A minibinder against a Prevotellaceae nucleoside 2-deoxyribosyltransferase

A tyrosine stood out on the helical face of this target, the nucleoside 2-deoxyribosyltransferase from Prevotellaceae. A polar stretch bearing asparagine and histidine lay to one side of it, and a run of nonpolar side chains to the other. The starting binder was a three-helix protein of 71 residues. All structures and binding outcomes described here came from computational prediction, not measurement.

Target: MKNKCYVSGPISGKGLNERRKAFKAAQVMLEAAGYEVVNPMENGLPSEASTNQHMKRDIQLLTECDAIFMMDKWNHSQGCYTEFMVATAIGCEIIFESNMSEIELGENKRFKTIFR

Starting binder: SEEIDELLDKIIPLASRMFKLFRKFAKKKGKDDDEDEEDEFEAEDELMETPEYQELYEELKPVLRRFMENR

Folding the sequences together gives this model.
């Protein structure tokens, strides 16, 4: 089995329920496109875990993925930017929400892989 | 593993510093949250040519390489 896709998007703000719905919508769409999805909002670290512990767990899950889905406004989030840097380093396919009509082509312009 | 954990402790702060430079550079270009994200991607491309960002990038590269080797 392949085509594991990690969902990366901003979580902070007063719209937490809206954020959960947005991540779930992305997950449903990616599953319909044939991806096995890793949704970090549904990964079960205790609420007591520090932000750093959450970030480390999320990065570890990301490194098991073949693709990353960058939700709109990802580049306004420190966590998403970190995930983007890791994803490029491990050679993930990078899919931007703004370019969803092109997901079947697998092409994402504008960024270079750090280790190429 | 413990080695992976140690590498993550190095990656996260470096990426955070690079993000802060990105946001500062994006603000300097006059982009708002409601602006076209495509323009922010262009700002990131230009940022990668600045010396301060390149220094962080050169510091990050060997850590990421070791991370990839041990993942």

Each step edited the incumbent, the best design so far, and was compared with it. Residues belong to the binder unless marked as the target's.

Step 1. D9->H/E37->D replaced an aspartate that formed a salt bridge with target K56 and shortened a glutamate lying near the like charge of target D72. Predicted affinity decreased sharply, and no reliable pose emerged. Histidine, being mostly neutral, probably could not sustain the salt bridge, while position 37 remained acidic.

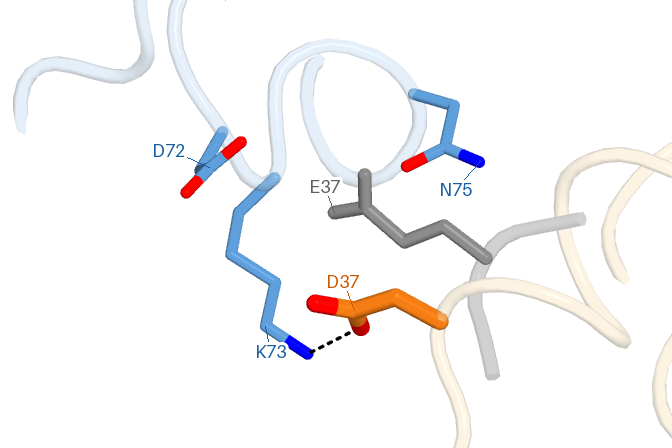
E37->D near target D72, K73 and N75, with the old side chain gray, the new one orange and target residues blue. Each close-up shows one of several predicted models, with close polar atoms joined by dashes; some don't hold up in repeat predictions, and the text doesn't count them.

Step 2. In D5->N/S16->G/Y53->M, the outgoing residues had made a salt bridge to target K56 and hydrogen bonds to target Q78 and Y81, respectively. The variant was predicted to bind far worse and could not be placed with confidence. A charge and two hydroxyls went at once, so the cost could not be apportioned.

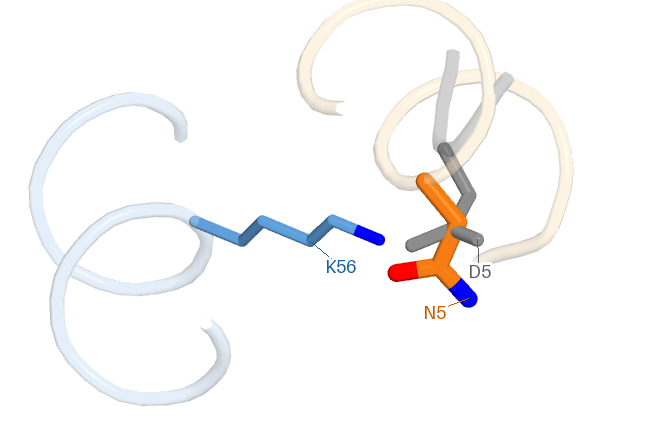
D5->N beside target K56, with the variant laid onto the earlier pose.

Step 3. E42->Y/R71->M changed a glutamate that grazed target R110 and the terminal arginine, which rested on target I90. Predicted affinity was essentially unchanged, and the incumbent stayed. Y42 found no lasting partner, while M71 lay against target T63 and I90. Both positions appeared peripheral.

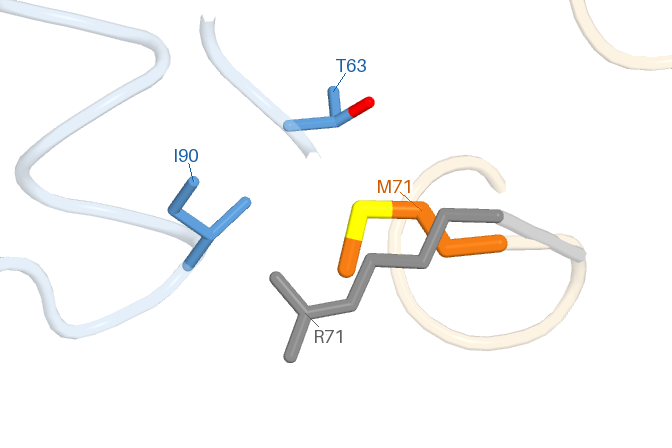
R71->M with target T63 and I90.

Step 4. R23->K/Y53->Q exchanged an arginine that leaned on target H76 and hydrogen-bonded to the backbone of target N75, along with the tyrosine bonded to target Y81. The pair came out far behind in the prediction, with no dependable pose. Lysine kept the charge but lacked arginine's flat, multiple-donor tip, and glutamine lacked a ring. Either loss might have mattered.

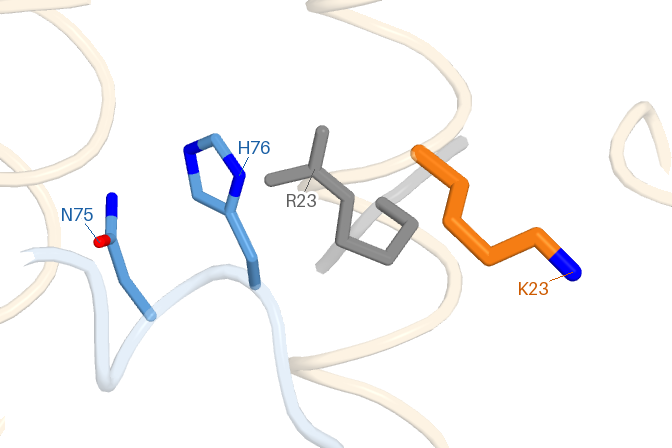
R23->K with target N75 and H76.

Step 5. I12->E/F67->Y altered an isoleucine seated on target M55 and I59 and a phenylalanine lying on target T63. These edits were predicted to destabilize the complex. Y67 kept its contact, but E12 only brushed target Q78, the binder shifted, and R23 and Y53 lost their hydrogen bonds. A carboxylate was probably ill suited to the nonpolar patch that isoleucine had covered.

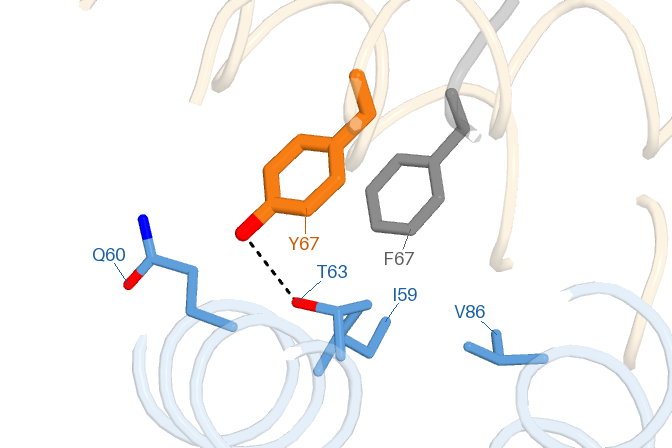
F67->Y among target I59, Q60, T63 and V86.

Step 6. F19->Y/E42->Q/E44->K involved the ring nestled against target H76, S77, Q78 and Y81, the glutamate grazing target R110, and another resting on target F111. Predicted affinity decreased. Y19 kept its neighbors and added a hydrogen bond to the backbone of target H76, Q42 had no steady partner, and K44 lay on target I114. The contacts did not explain the decline.

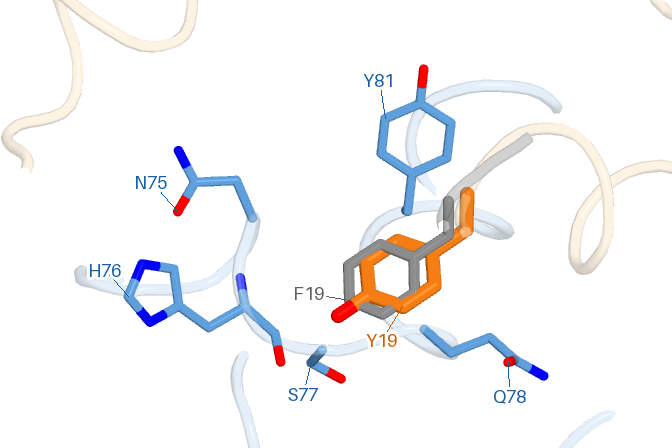
F19->Y with target N75, H76, S77, Q78 and Y81.

Step 7. A15->G/Y53->F removed a methyl group that touched target T82 and the hydroxyl bonded to target Y81. The variant was predicted to bind better and became the incumbent. G15 scarcely reached target T82, F53 settled on target M85, and Y57 gained a hydrogen bond to the backbone of target A89. The smaller side chains may have let the helices seat differently, though neither edit was tried alone.

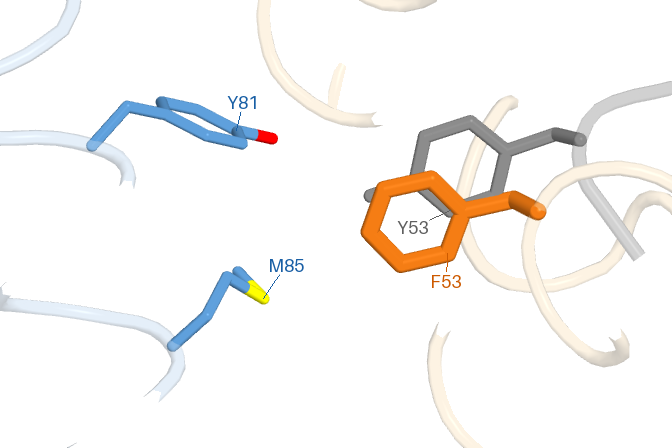
Y53->F with target Y81 and M85.

Step 8. E44->Y/L47->M replaced a glutamate that now touched target W74 and hydrogen-bonded to target N75, and a leucine at the fringe of target Y81. The incumbent was predicted to bind better than this variant. Y44 lay on target Y81 and F84 and M47 remained marginal, while F22 lost touch with target N75 and E40 its packing on target H76. The bulky ring may have disturbed its neighbors.

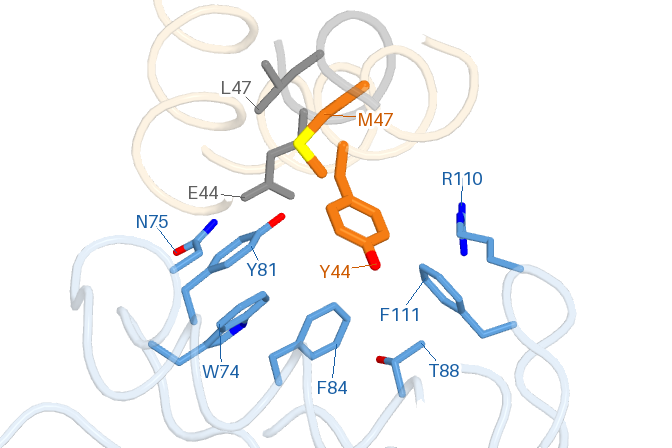
E44->Y/L47->M with target W74, N75, Y81, F84, T88, R110 and F111.

Step 9. E37->L/R71->Q neutralized a glutamate that paired with target K73 but lay close to target D72, and an arginine skimming target T63 and E64. Predicted affinity increased, and both edits were carried forward. L37 lightly touched target D72 and S98, Q71 stayed at the rim, and F41 came to rest on target F96. Relief of charge repulsion plausibly outweighed the lost salt bridge, although Q71 may have contributed.

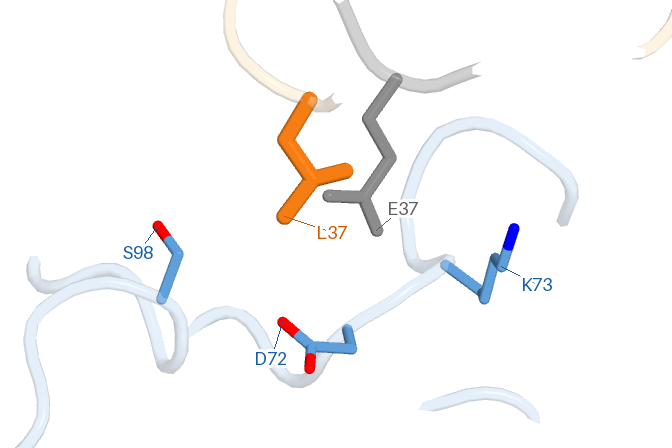
E37->L with target D72, K73 and S98.

Step 10. F19->H/F22->Y/F41->M changed three phenylalanines, which had rested on target H76 to Q78 and Y81, on target N75 and Y81, and on target F96, respectively. The set was predicted to destabilize the complex severely. M41 still reached target F96, but H19 kept only target Q78 and Y81, Y22 kept only target Y81, and R23 let go of target N75 and H76. Withdrawal from that polar stretch was a likely cause.

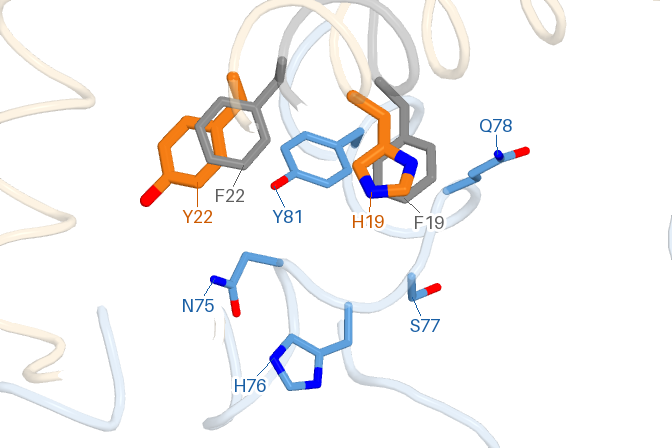
F19->H/F22->Y with target N75, H76, S77, Q78 and Y81.

Step 11. F22->Y/F41->M/E42->D edited the ring on target N75 and Y81, the ring on target F96, and a glutamate without a steady partner. Predicted affinity fell steeply. Y22 hydrogen-bonded to target N75, M41 moved to target F111, and D42 remained unengaged. R23 came off target H76, and both E44 and F53 came off target Y81, losses that the new bond apparently did not repay.

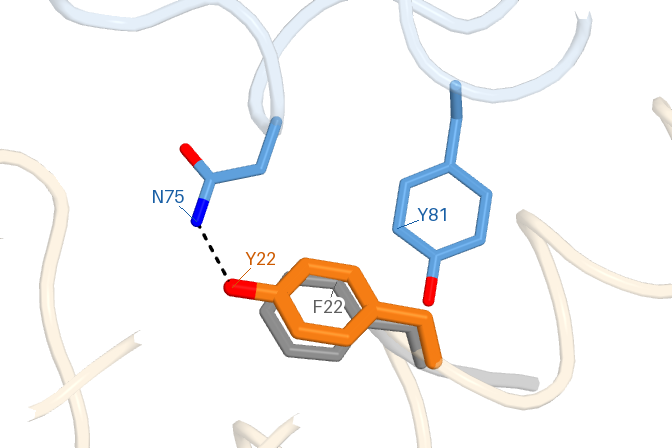
F22->Y with target N75 and Y81.

Step 12. F19->H/F22->Y made both rings flanking target Y81 more polar. The pair came out behind in the prediction. The pose shifted and Y22 bonded to target N75, while R23 lost target N75 and H76, and E40 its bond to target H76. The added hydroxyl may have displaced these partners. The decline was milder than in step 10, suggesting that M41 was a liability in this setting.

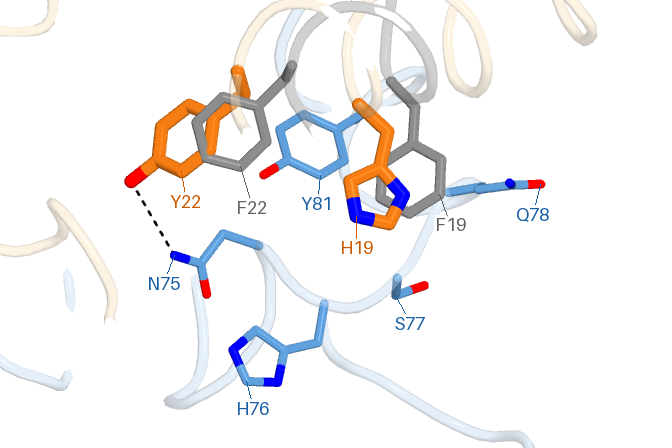
F19->H/F22->Y with target N75, H76, S77, Q78 and Y81.

Step 13. L64->Y/F67->S enlarged the leucine on target V86 and shrank the phenylalanine covering target Q60 and T63. Predicted binding was far worse, and no credible pose was found. Crowding at the first position, a gap at the second, or both could have unseated the third helix.

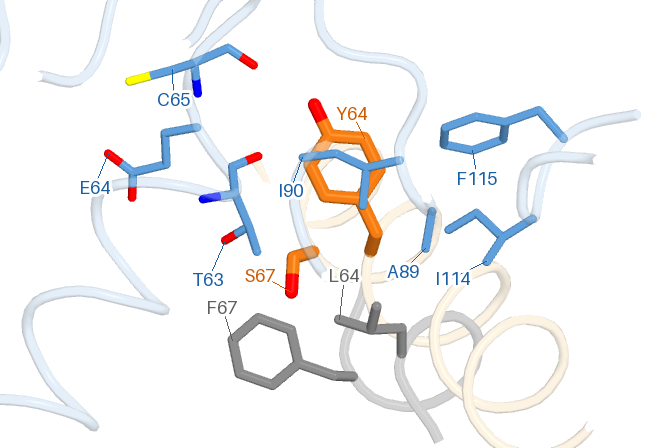
L64->Y/F67->S laid onto the earlier pose, with target T63, E64, C65, A89, I90, I114 and F115.

Step 14. R23->E/E40->I replaced two side chains that each engaged target N75 and H76, the glutamate by hydrogen bonds to both. Predicted affinity decreased. E23 held no steady contact, I40 merely brushed target W74 and N75, and F19 slipped off target H76 and S77. Glutamate could not donate a hydrogen bond to a backbone carbonyl as arginine could, which probably left this stretch poorly held.

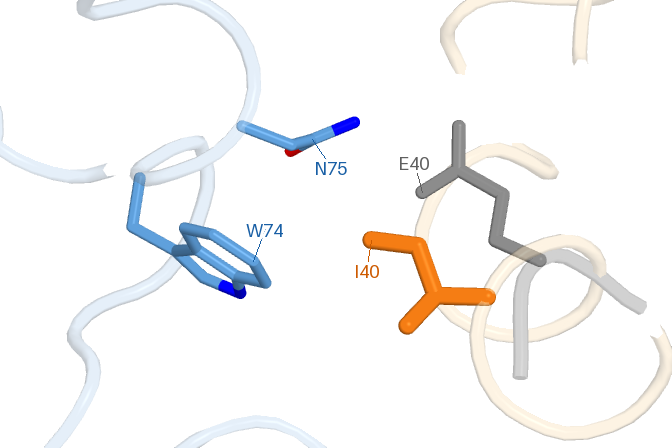
E40->I with target W74 and N75, the old binder laid onto the new pose.

Step 15. F19->H/F22->Y/L64->T combined the edits to the rings flanking target Y81 with a smaller, polar replacement for the leucine on target V86. The variant came out far behind in the prediction. H19 and Y22 both bonded to target N75, R23 again lost its hold, and T64 touched target A89 instead. Only T64 distinguished this design from step 12, so leucine's nonpolar bulk appeared valuable.

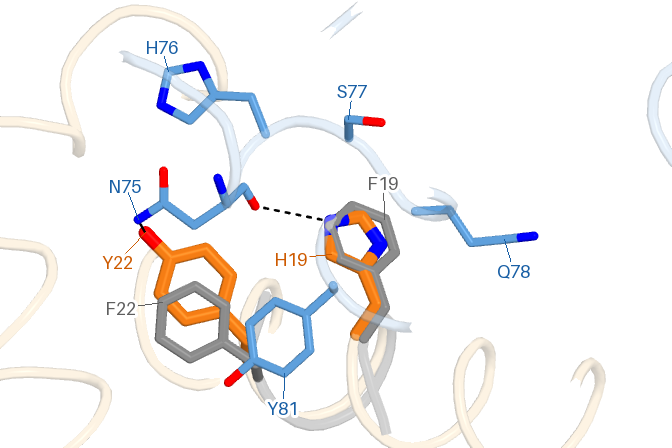
F19->H/F22->Y with target N75, H76, S77, Q78 and Y81.

Step 16. D9->E/L37->M lengthened the aspartate paired with target K56 and swapped the leucine skirting target D72 and S98. A large decrease in affinity was predicted, without a trustworthy pose. Both edits conserved charge, so the cause was unclear. Together with step 1, the result hinted that position 9 needed both the charge and the length of aspartate.

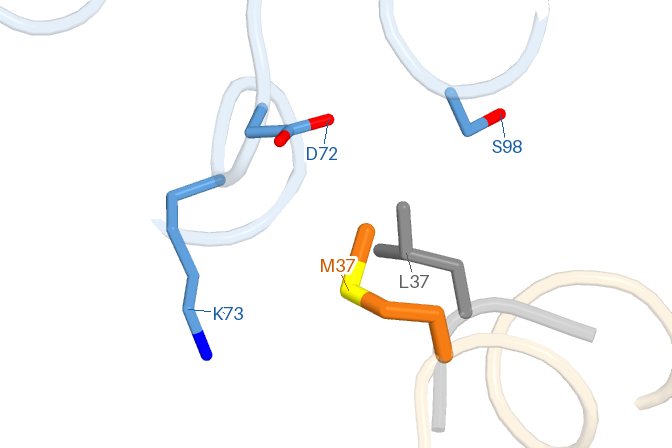
L37->M laid onto the earlier pose, with target D72, K73 and S98.

Step 17. F19->H/E40->I/F41->M replaced the ring against target H76 to Q78 and Y81, the glutamate bonded to target N75 and H76, and the ring on target F96. These edits were predicted to stabilize the complex and were kept. H19 bonded to the backbone of target N75, and R23 switched to that of target H76. I40 rested on target W74 and N75, and M41 reached target W74, F84 and F96. Each edit had earlier appeared in losing variants, but alongside Y22 or E23. With F22 and R23 intact, histidine may have met the polar stretch's needs while the second helix covered the aromatic patch.

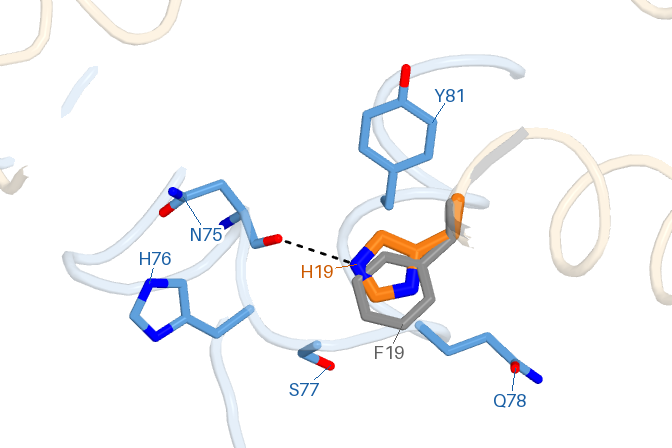
F19->H with target N75, H76, S77, Q78 and Y81.

The best design overall was that of step 17, which carried A15->G/F19->H/E37->L/E40->I/F41->M/Y53->F/R71->Q. It had a confidently modelled interface and was predicted to bind far better than the starting design.

Final binder: SEEIDELLDKIIPLGSRMHKLFRKFAKKKGKDDDEDLEDIMEAEDELMETPEFQELYEELKPVLRRFMENQ

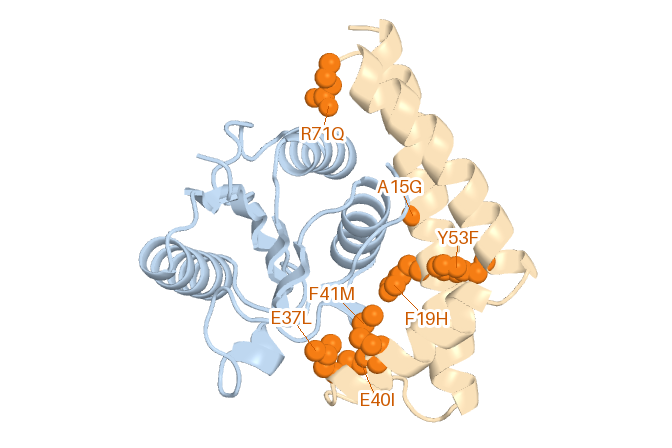
The final complex, with the target pale blue, the binder pale orange and side chains that differ from the start as orange spheres.

The predictions favored a binder with aspartates at 5 and 9 facing target K56, a nonpolar residue at 12 over target M55 and I59, and a serine at 16 bonded to target Q78. Around target Y81 they favored phenylalanines at 22 and 53 and glutamate at 44, with histidine at 19 and arginine at 23 bonding to the backbone of target N75 and H76. Nonpolar side chains at 37, 40 and 41 together suited the patch of target W74, F84 and F96, while leucine at 64 and phenylalanine at 67 covered target V86 and T63.

Since edits always came in groups, the warnings were mostly inferences. The predictions argued against an acid near target D72, a charge at 12, tyrosine at 22, replacing R23 or D9, and a small polar residue at 64. They also showed that an added hydrogen bond could accompany a decrease in predicted affinity, and that an edit's value could depend on its neighbors.